# Tuning an antibody against a clostridial DUF4879 protein

The surface this antibody covers is mostly β-strand, bordered by loops. Tyrosines and glycines occupy much of it, and a run of acidic residues lies along one side. It belongs to a DUF4879 domain-containing protein from Clostridia, and the sequence used may be just one domain of that protein.

Target sequence: MTVGSVSFAAPAAPLTDVMVYAVGSEQYGQYEYLDYDQIRTVEDHGGDPFYIVTADYGYSRQSSRIAKLNGIKLDYIGTEDIDTNGDSIVDVFLHYWDASGQTGGEFTYQATSENAPWNTYSDSIIIR

Starting antibody, heavy-chain and light-chain variable domains: VH: EVQLEQSGAELMKPGASVKISCKATGYSSNLDDVEWIKQRPGHSLEWIGEIHAVLGLTYYNEKVKGKVTFTADASSNTAYMQLSSLTSEDSAVYYCARAYFGLDYWGQGTTLTVSS VL: DIELTQSPATLSVTPGDSVSLSCRASQSVEKMLHWYQQKSHESPRLLIKYATKLSSGIPSRFSGSGSGTDFTLSINSVETEDFGVYFCQQSRSIPKTFGGGTKLDIK

A model of the two together, with the target as the first chain:
């Protein structure tokens, strides 16, 4: 008999990484998906709409999610839950950030794990 | 301007399979995120699922597990939805739509009628 | 599944009236909520994205408000081309469910 029974209410996985996942804007007209080690977008972005999508691998504390473009905080729109392997357990969270009306620049994102060990992860990209 | 053109209406017998196409034009690059929606006469819109063609990911409504398969062909900029083991409950209009911060462009719909 | 409940089911108005259509989610979708218009024999058309943001080409008489579980689509001074069915949809999680629709009819 295991100590602490497994239940559907068990804590979700801790945050293990973040990345800048995609950028979409009027100027490009499509999503540009980014590699996790990419430092600059290939395409030029800007206008209205202009959205930046970050990915959390695991659960982060909502108040710890900070997205900035050129040092200015972006408004948080919402999160899309992703179950990457079809097991009904969400394992990636896509956070949508509103940059509409702006042009490119330095984008930064950070978040802190909701659960132990409470690490903070960050990622950045130059948006052309 | 982006346009989504769907294949024409289908009249099918129970037990058959059908493949509905959704071809995108007006893109500067390949078709990417496509959602598929079912609408029976007098009913609301029902989300069937989505395909992220660039990422190679598919997501299905649990209600259609085993009935529906999504594929895409980058060379023709076309997404496909295959329905198998058709029943009268599959009679509906099926839409494809581009998922780009909302469903901003919709196909014209493909009417599927399943009758004996 | 996140259920979206739209009310009223039908709303009969005279052109020039202002109206509000409700969409209530069974759990929070934050601002991941979109509004569509479907006219008879047509495909749906995106009106409002992310609860409040007007889609390209949509007249400014349309507006959206809300966050979390309670959302409203407002039409200021309804015009004859606005009659049809209005649907909300959430994109928070799969299945990305739609509401049951509100039919806007001429009185």
């Amino acid at each position: 008999m295991t100590v602490g029974s497994v239940s559907f209410a068990a804590p979700a996985a801790p945050l293990t990484d973040v990345m800048v996942y995609a950028v979409g804007s009027e100027q490009y007209g499509q999503y540009e998906y980014l590699d996790y080690d990419q430092i600059r977008t290939v395409e030029d972005h800007g206008g209205d709409p202009f959205y930046i999508v970050t990915a959390d691998y695991g659960y982060s504390r909502q108040s710890s999610r900070i997205a900035k473009l050129n040092g200015i905080k972006l408004d948080y729109i919402g999160t899309e839950d992703i179950d990457t392997n079809g097991d009904s357990i969400v394992d990636v969270f896509l956070h949508y950030w509103d940059a509409s009306g702006q042009t490119g620049g330095e984008f930064t994102y950070q978040a802190t794990s909701e659960n132990a060990p409470w690490n903070t992860y960050s990622d950045s990209i130059i948006i052309r | 301007e982006v346009q989504l053109e769907q294949s024409g209406a289908e009249l099918m017998k129970p037990g058959a399979s059908v493949k509905i196409s959704c071809k995108a034009t007006g893109y500067s690059s390949n078709l990417d995120d496509v959602e598929w929606i079912k609408q029976r006469p007098g009913h609301s819109l029902e989300w069937i699922g989505e395909i992220h063609a660039v990422l190679g990911l598919t997501y299905y409504n649990e209600k259609v597990k085993g009935k529906v398969t999504f594929t895409a062909d980058a060379s023709s900029n076309t997404a496909y939805m295959q329905l198998s083991s058709l029943t009268s409950e599959d009679s509906a209009v099926y839409y494809c739509a581009r998922a780009y911060f909302g469903l901003d462009y919709w196909g014209q719909g493909t009417t599927l009628t399943v009758s004996s | 599944d996140i259920e979206l409940t739209q009310s009223p089911a039908t709303l009969s108005v005279t052109p020039g009236d202002s109206v509000s259509l409700s969409c209530r989610a069974s759990q929070s979708v934050e601002k991941m909520l979109h509004w569509y218009q479907q006219k008879s024999h047509e495909s749906p058309r995106l009106l409002i994205k992310y609860a409040t943001k007007l889609s390209s080409g949509i007249p400014s008489r349309f507006s959206g408000s809300g966050s979390g579980t309670d959302f409203t689509l407002s039409i200021n001074s309804v015009e004859t081309e606005d009659f049809g069915v209005y649907f909300c949809q959430q994109s928070r999680s799969i299945p990305k469910t739609f509401g049951g629709g509100t039919k806007l009819d001429i009185k």

All structures and outcomes here were computed, and none has been checked experimentally. Residues are numbered sequentially along each chain, without an antibody numbering scheme. In each round, mutations were made to the baseline, meaning the best design up to that point.

## Round 1: Heavy-chain H52L

The heavy-chain H52L variant was predicted to associate with the target less readily than the baseline. The histidine, in CDR-H2, had made no consistent contact, and leucine only grazed target Y21. Leucine gives up a ring that can hydrogen bond, but the contacts did not explain the decline. H52 stayed.

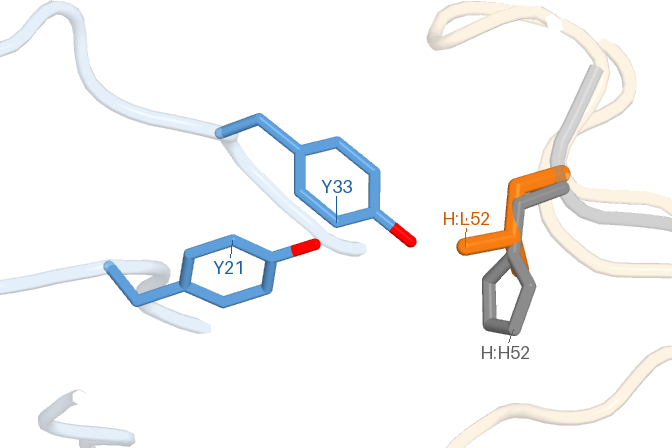
Heavy-chain H52L near target Y21 and Y33, with the old side chain in gray, the new one in orange and target residues in blue. Dashes in these pictures mark polar contacts in a single prediction; some don't hold up in repeat predictions, and the text doesn't count them.

## Round 2: Heavy-chain F101G and light-chain Y50H

Computationally, the antibody carrying heavy-chain F101G and light-chain Y50H bound very unfavorably compared with the baseline. F101, in CDR-H3, had nestled among target G24, Y31, Y51 and Y96, whereas glycine merely brushed Y31. In CDR-L2, histidine preserved the tyrosine's packing against target Y51 and I77.

Elsewhere, heavy-chain D33 and L55 let go of target Y33, and heavy-chain Y100 lost its hydrogen bond to the target Q30 backbone. Removing a well-surrounded phenyl ring seemed the likelier cause, though the pair could not be separated. Both mutations were dropped.

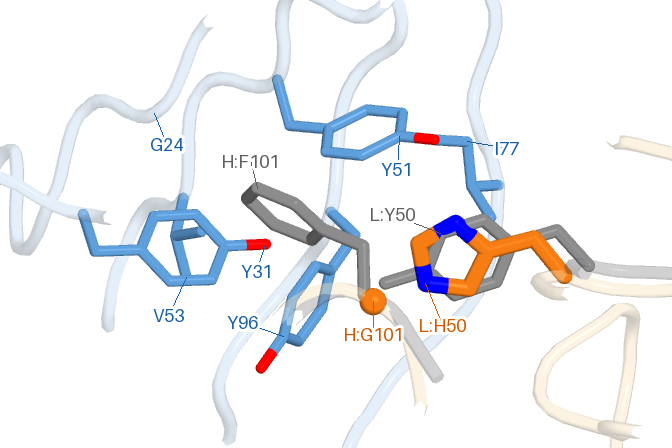
Heavy-chain F101G and light-chain Y50H with target G24, Y31, Y51, V53, I77 and Y96.

## Round 3: Heavy-chain Y100L and light-chain Y50I

As a result of heavy-chain Y100L and light-chain Y50I, predicted affinity fell sharply. Y100, in CDR-H3, had lain against target G24, G29, Q30 and Y31 while hydrogen bonding to the backbone of S25 and Q30. Leucine retained only the packing against Q30 and Y31. On the light chain, isoleucine still reached target I77 but lost Y51.

Flat rings can lie close against glycines and other aromatics, which branched side chains may have struggled to imitate. Either replacement could have been responsible, and neither was kept.

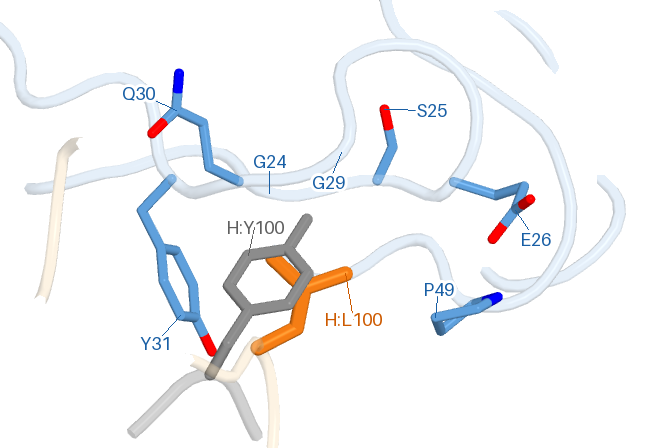
Heavy-chain Y100L beside target G24, S25, G29, Q30 and Y31.

## Round 4: Light-chain K31N

In the model, the light-chain K31N variant associated about as readily as the baseline. This CDR-L1 lysine had rested against target I77, with a hydrogen bond joining their backbones. Asparagine also packed there and hydrogen bonded to the I77 backbone, while light-chain K53 gained contact with the same residue. The positive charge therefore looked dispensable, but the baseline was unchanged.

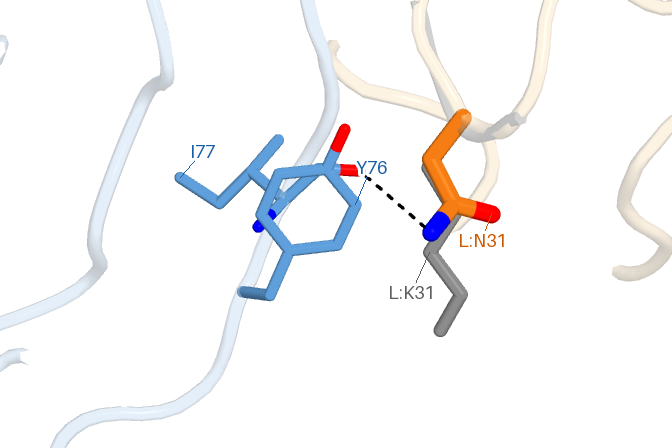
Light-chain K31N next to target Y76 and I77.

## Round 5: Light-chain S93L

With light-chain S93L, computed binding compared unfavorably with the baseline. The CDR-L3 serine had only skimmed target D81, and leucine pressed against it. Heavy-chain F101 gained target P49 but lost Y96, heavy-chain Y100 lost target G24, and light-chain K31 lost its backbone bond to target I77.

A bulky hydrocarbon is a poor neighbor for a carboxylate, and it may have nudged the antibody out of position. The mutation was discarded.

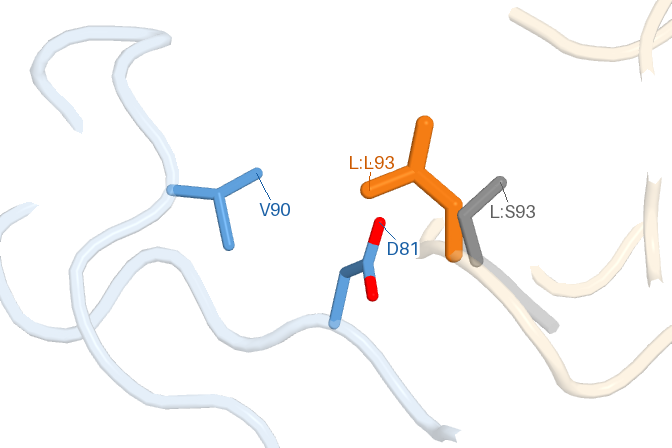
Light-chain S93L with target D81 and V90.

## Round 6: Heavy-chain L55V and light-chain M32H

Heavy-chain L55V together with light-chain M32H brought a large drop in predicted affinity. L55, in CDR-H2, had leaned on target Y21 and Y33, while M32, in CDR-L1, had stretched across target G78, T79 and Y96.

The variant could not be placed reliably on the target, leaving its contacts unknown. Valine has less reach than leucine, and histidine is stiffer and more polar than methionine, so either might have spoiled the fit. Both were set aside.

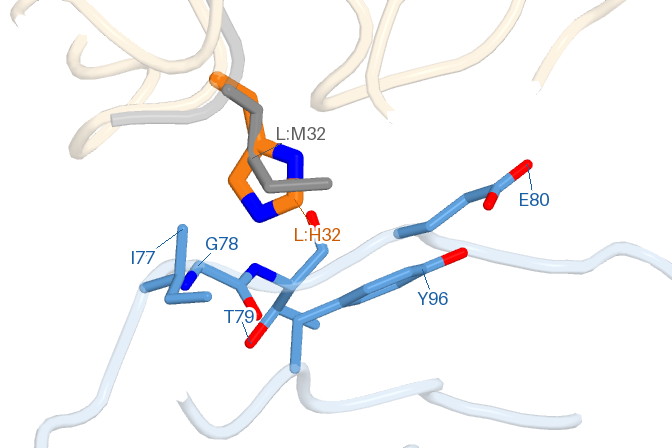
Light-chain M32H with target I77, G78, T79, E80 and Y96.

## Round 7: Heavy-chain S28F and S29N

The variant with heavy-chain S28F and S29N was expected to associate roughly as readily as the baseline. Both CDR-H1 serines had hydrogen bonded to target Q30. Phenylalanine instead settled against target G29, and asparagine lightly touched target Y28 and Q30. Either those bonds were worth little or the new packing compensated for them. The serines remained.

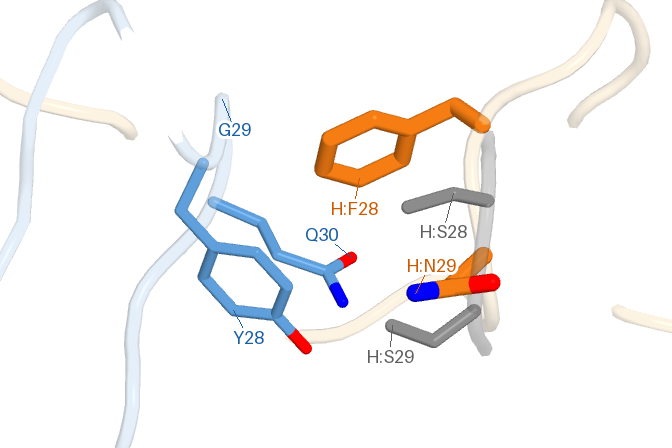
Heavy-chain S28F and S29N beside target Y28, G29 and Q30.

## Round 8: Heavy-chain Y27L and light-chain S93A

Computationally, the design carrying heavy-chain Y27L and light-chain S93A bound comparably to the baseline. Y27, in CDR-H1, had only a glancing contact with target Q30, which leucine did not maintain. Alanine skimmed target D81 just as serine had, and heavy-chain D33 lost its hydrogen bond to target Y33.

Alongside round 5, this suggested that small size mattered more than a hydroxyl at light-chain position 93. Neither mutation was adopted.

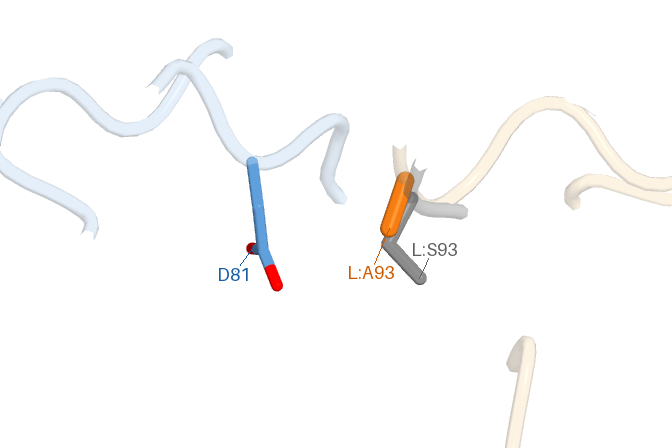
Light-chain S93A next to target D81.

## Round 9: Heavy-chain F101H

Following heavy-chain F101H, predicted affinity decreased steeply. Histidine hydrogen bonded to target Y31 and packed against Y31, P49 and Y51, but lacked phenylalanine's contacts with G24 and Y96. The bond between heavy-chain D33 and target Y33 also disappeared.

Because this mutation came alone, it was direct evidence for the importance of F101. A smaller, polar ring apparently could not fill this aromatic site, even with a new hydrogen bond. Phenylalanine was retained.

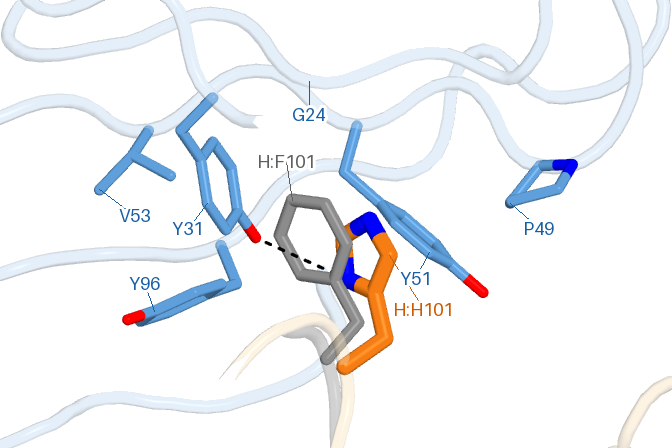
Heavy-chain F101H among target G24, Y31, P49, Y51, V53 and Y96.

## Round 10: Light-chain M32Y and K53W

The light-chain M32Y and K53W variant was predicted to associate far less readily than the baseline. M32 had covered target G78, T79 and Y96, and K53, in CDR-L2, had combined packing against target Y51 with a salt bridge to D98.

No dependable binding orientation emerged. Tryptophan cannot form that salt bridge, and either large ring might have crowded the interface. Both methionine replacements had now accompanied large losses, though each had a partner mutation. The pair was rejected.

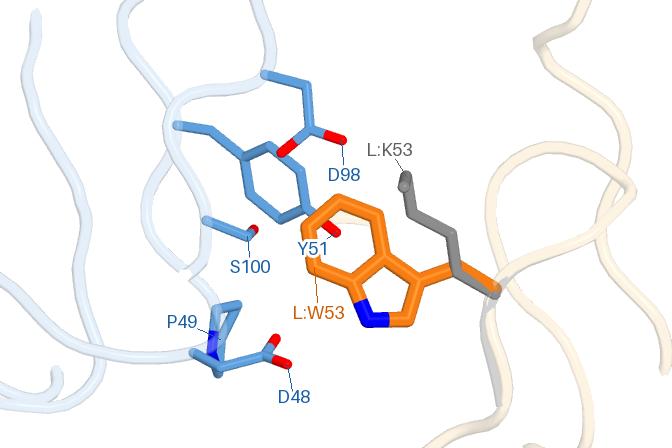
Light-chain K53W, with the variant overlaid on the earlier design's pose, near target D48, P49, Y51, D98 and S100.

## Round 11: Light-chain S91G

In the calculations, the antibody carrying light-chain S91G bound favorably compared with the baseline. Serine and glycine alike made only marginal contact with target E80, so the differences lay beyond this CDR-L3 position.

Heavy-chain F101 gained a backbone hydrogen bond to target Y31, light-chain framework residue K49 met target Y51, and light-chain R92 shifted its packing from target T79 to D81. Heavy-chain V54 lost contact with target Y33. Glycine's small size and backbone freedom may have let the loops settle more comfortably. This variant became the baseline.

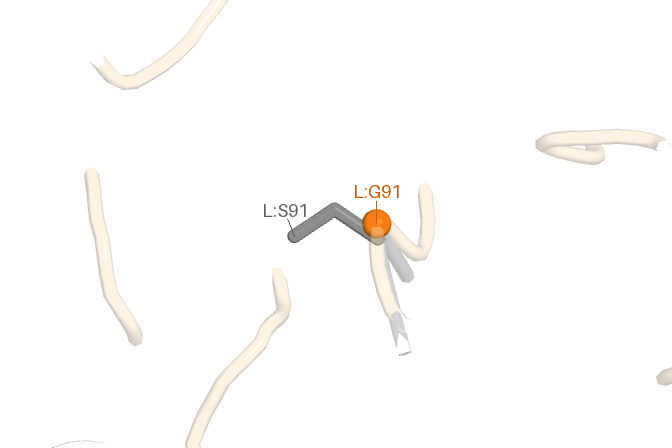
Light-chain S91G, with no target residue close enough to be drawn.

## Round 12: Heavy-chain H52L

When heavy-chain H52L was made on the new baseline, predicted affinity decreased. Histidine had now been brushing target Y33, while leucine found no lasting contact. The recently gained heavy-chain F101 backbone bond and light-chain K49 packing both vanished.

With the same outcome in both backgrounds, H52 seemed to contribute more than its sparse contacts implied, perhaps by supporting nearby loops. It was kept.

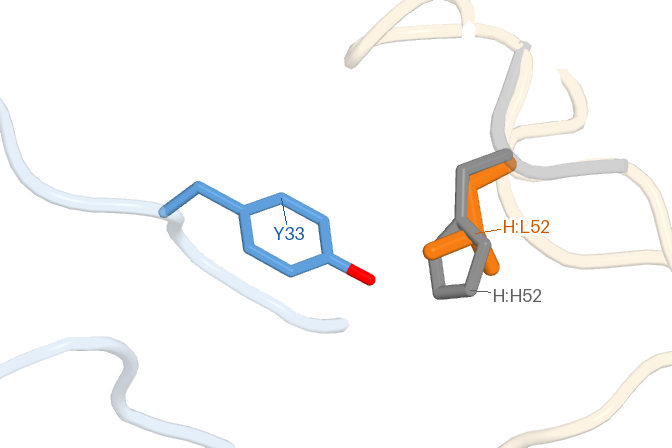
Heavy-chain H52L near target Y33.

## Round 13: Heavy-chain F101Y and light-chain Y50L

The variant combining heavy-chain F101Y with light-chain Y50L associated much less readily than the baseline in the model. Both original rings had contacted target Y51 and Y96, with F101 also reaching target G24 and Y31, and Y50 reaching target I77.

The new complex was too uncertain for its contacts to be read. An added hydroxyl may not have fitted at heavy-chain position 101, or leucine may have been an inadequate substitute for the neighboring ring. Neither was carried forward.

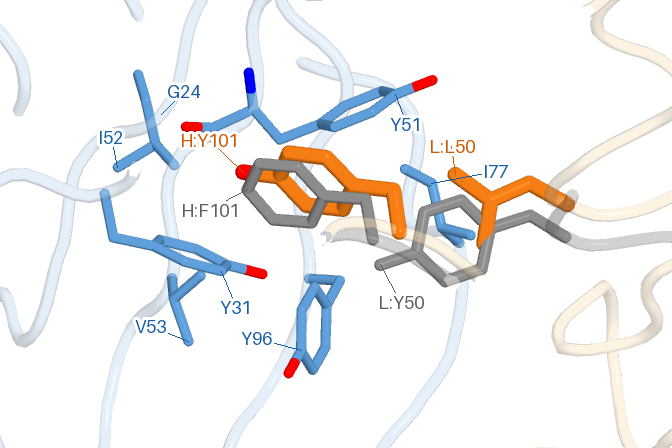
Heavy-chain F101Y and light-chain Y50L with target G24, Y31, Y51, I77 and Y96.

## Round 14: Heavy-chain S28D and light-chain Y50F

Computed binding for heavy-chain S28D with light-chain Y50F compared favorably with the baseline. Aspartate gave up the serine's hydrogen bond to target Q30 and formed no stable replacement. Phenylalanine preserved the tyrosine's packing against target Y51, I77 and Y96. Light-chain S93 gained a hydrogen bond to target D81, while heavy-chain D33 lost its bond to target Y33.

Shedding a hydroxyl while keeping the ring may have suited this hydrophobic patch, but neither mutation could be credited alone. Both entered the baseline.

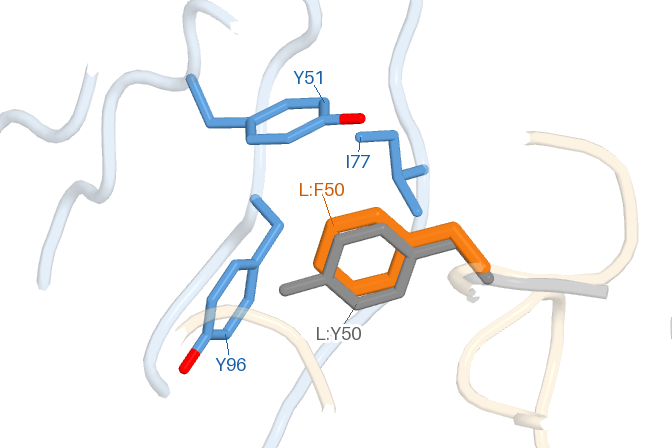
Light-chain Y50F against target Y51, I77 and Y96.

## Round 15: Heavy-chain L31I and light-chain I94K

With heavy-chain L31I and light-chain I94K, predicted affinity held about level. Neither leucine nor isoleucine engaged the target consistently from that CDR-H1 position. In CDR-L3, lysine formed a salt bridge with target E80 where isoleucine had made no regular contact, but light-chain S93 lost its bond to target D81.

That trade may have canceled out, and light-chain K96 had already been paired with target E80. The baseline stood.

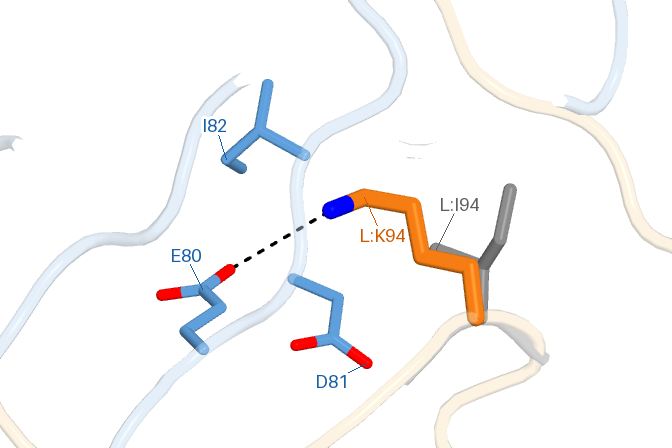
Light-chain I94K beside target E80, D81 and I82.

## The resulting design

The best design came from round 14 and carried heavy-chain S28D with light-chain Y50F and S91G. It was predicted to bind better than the starting antibody, through a confidently modeled interface.

Its sequences: VH: EVQLEQSGAELMKPGASVKISCKATGYDSNLDDVEWIKQRPGHSLEWIGEIHAVLGLTYYNEKVKGKVTFTADASSNTAYMQLSSLTSEDSAVYYCARAYFGLDYWGQGTTLTVSS VL: DIELTQSPATLSVTPGDSVSLSCRASQSVEKMLHWYQQKSHESPRLLIKFATKLSSGIPSRFSGSGSGTDFTLSINSVETEDFGVYFCQQGRSIPKTFGGGTKLDIK

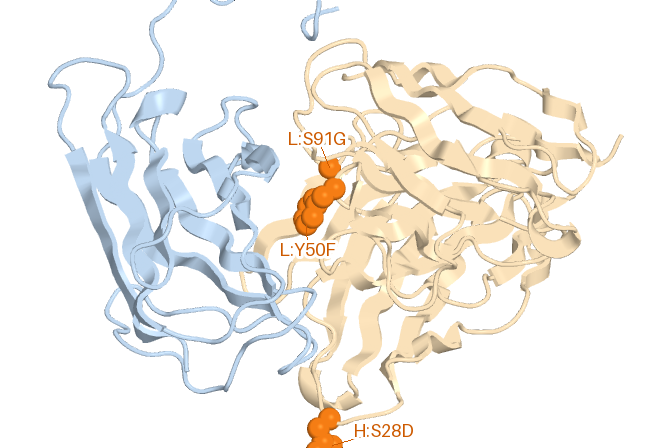
The whole final complex, with the target in pale blue, the antibody in pale orange and side chains that differ from the start as orange spheres.

## What this target wants

The predictions favored an aromatic center. The clearest case was phenylalanine at heavy-chain 101, among target G24, Y31, Y51 and Y96. Paired mutations also pointed toward tyrosine at heavy-chain 100, phenylalanine or tyrosine at light-chain 50, and flexible methionine at light-chain 32. Histidine was preferred over leucine at heavy-chain 52, and in the final model it hydrogen bonded to and packed against target Y33.

Around that center, light-chain E30 and K31 hydrogen bonded to the target backbone at T79 and I77. Light-chain K53, R92 and K96 met target D98, D81 and E80 respectively with positive charges, though an additional lysine brought no evident gain. CDR-L3 did best with glycine at 91 and a small residue at 93, while CDR-H1 tolerated varied substitutions.

The models argued against shrinking the central rings or making them more polar, and against placing hydrophobic bulk beside target D81. They also suggested caution about replacing light-chain M32 or K53 with a ring.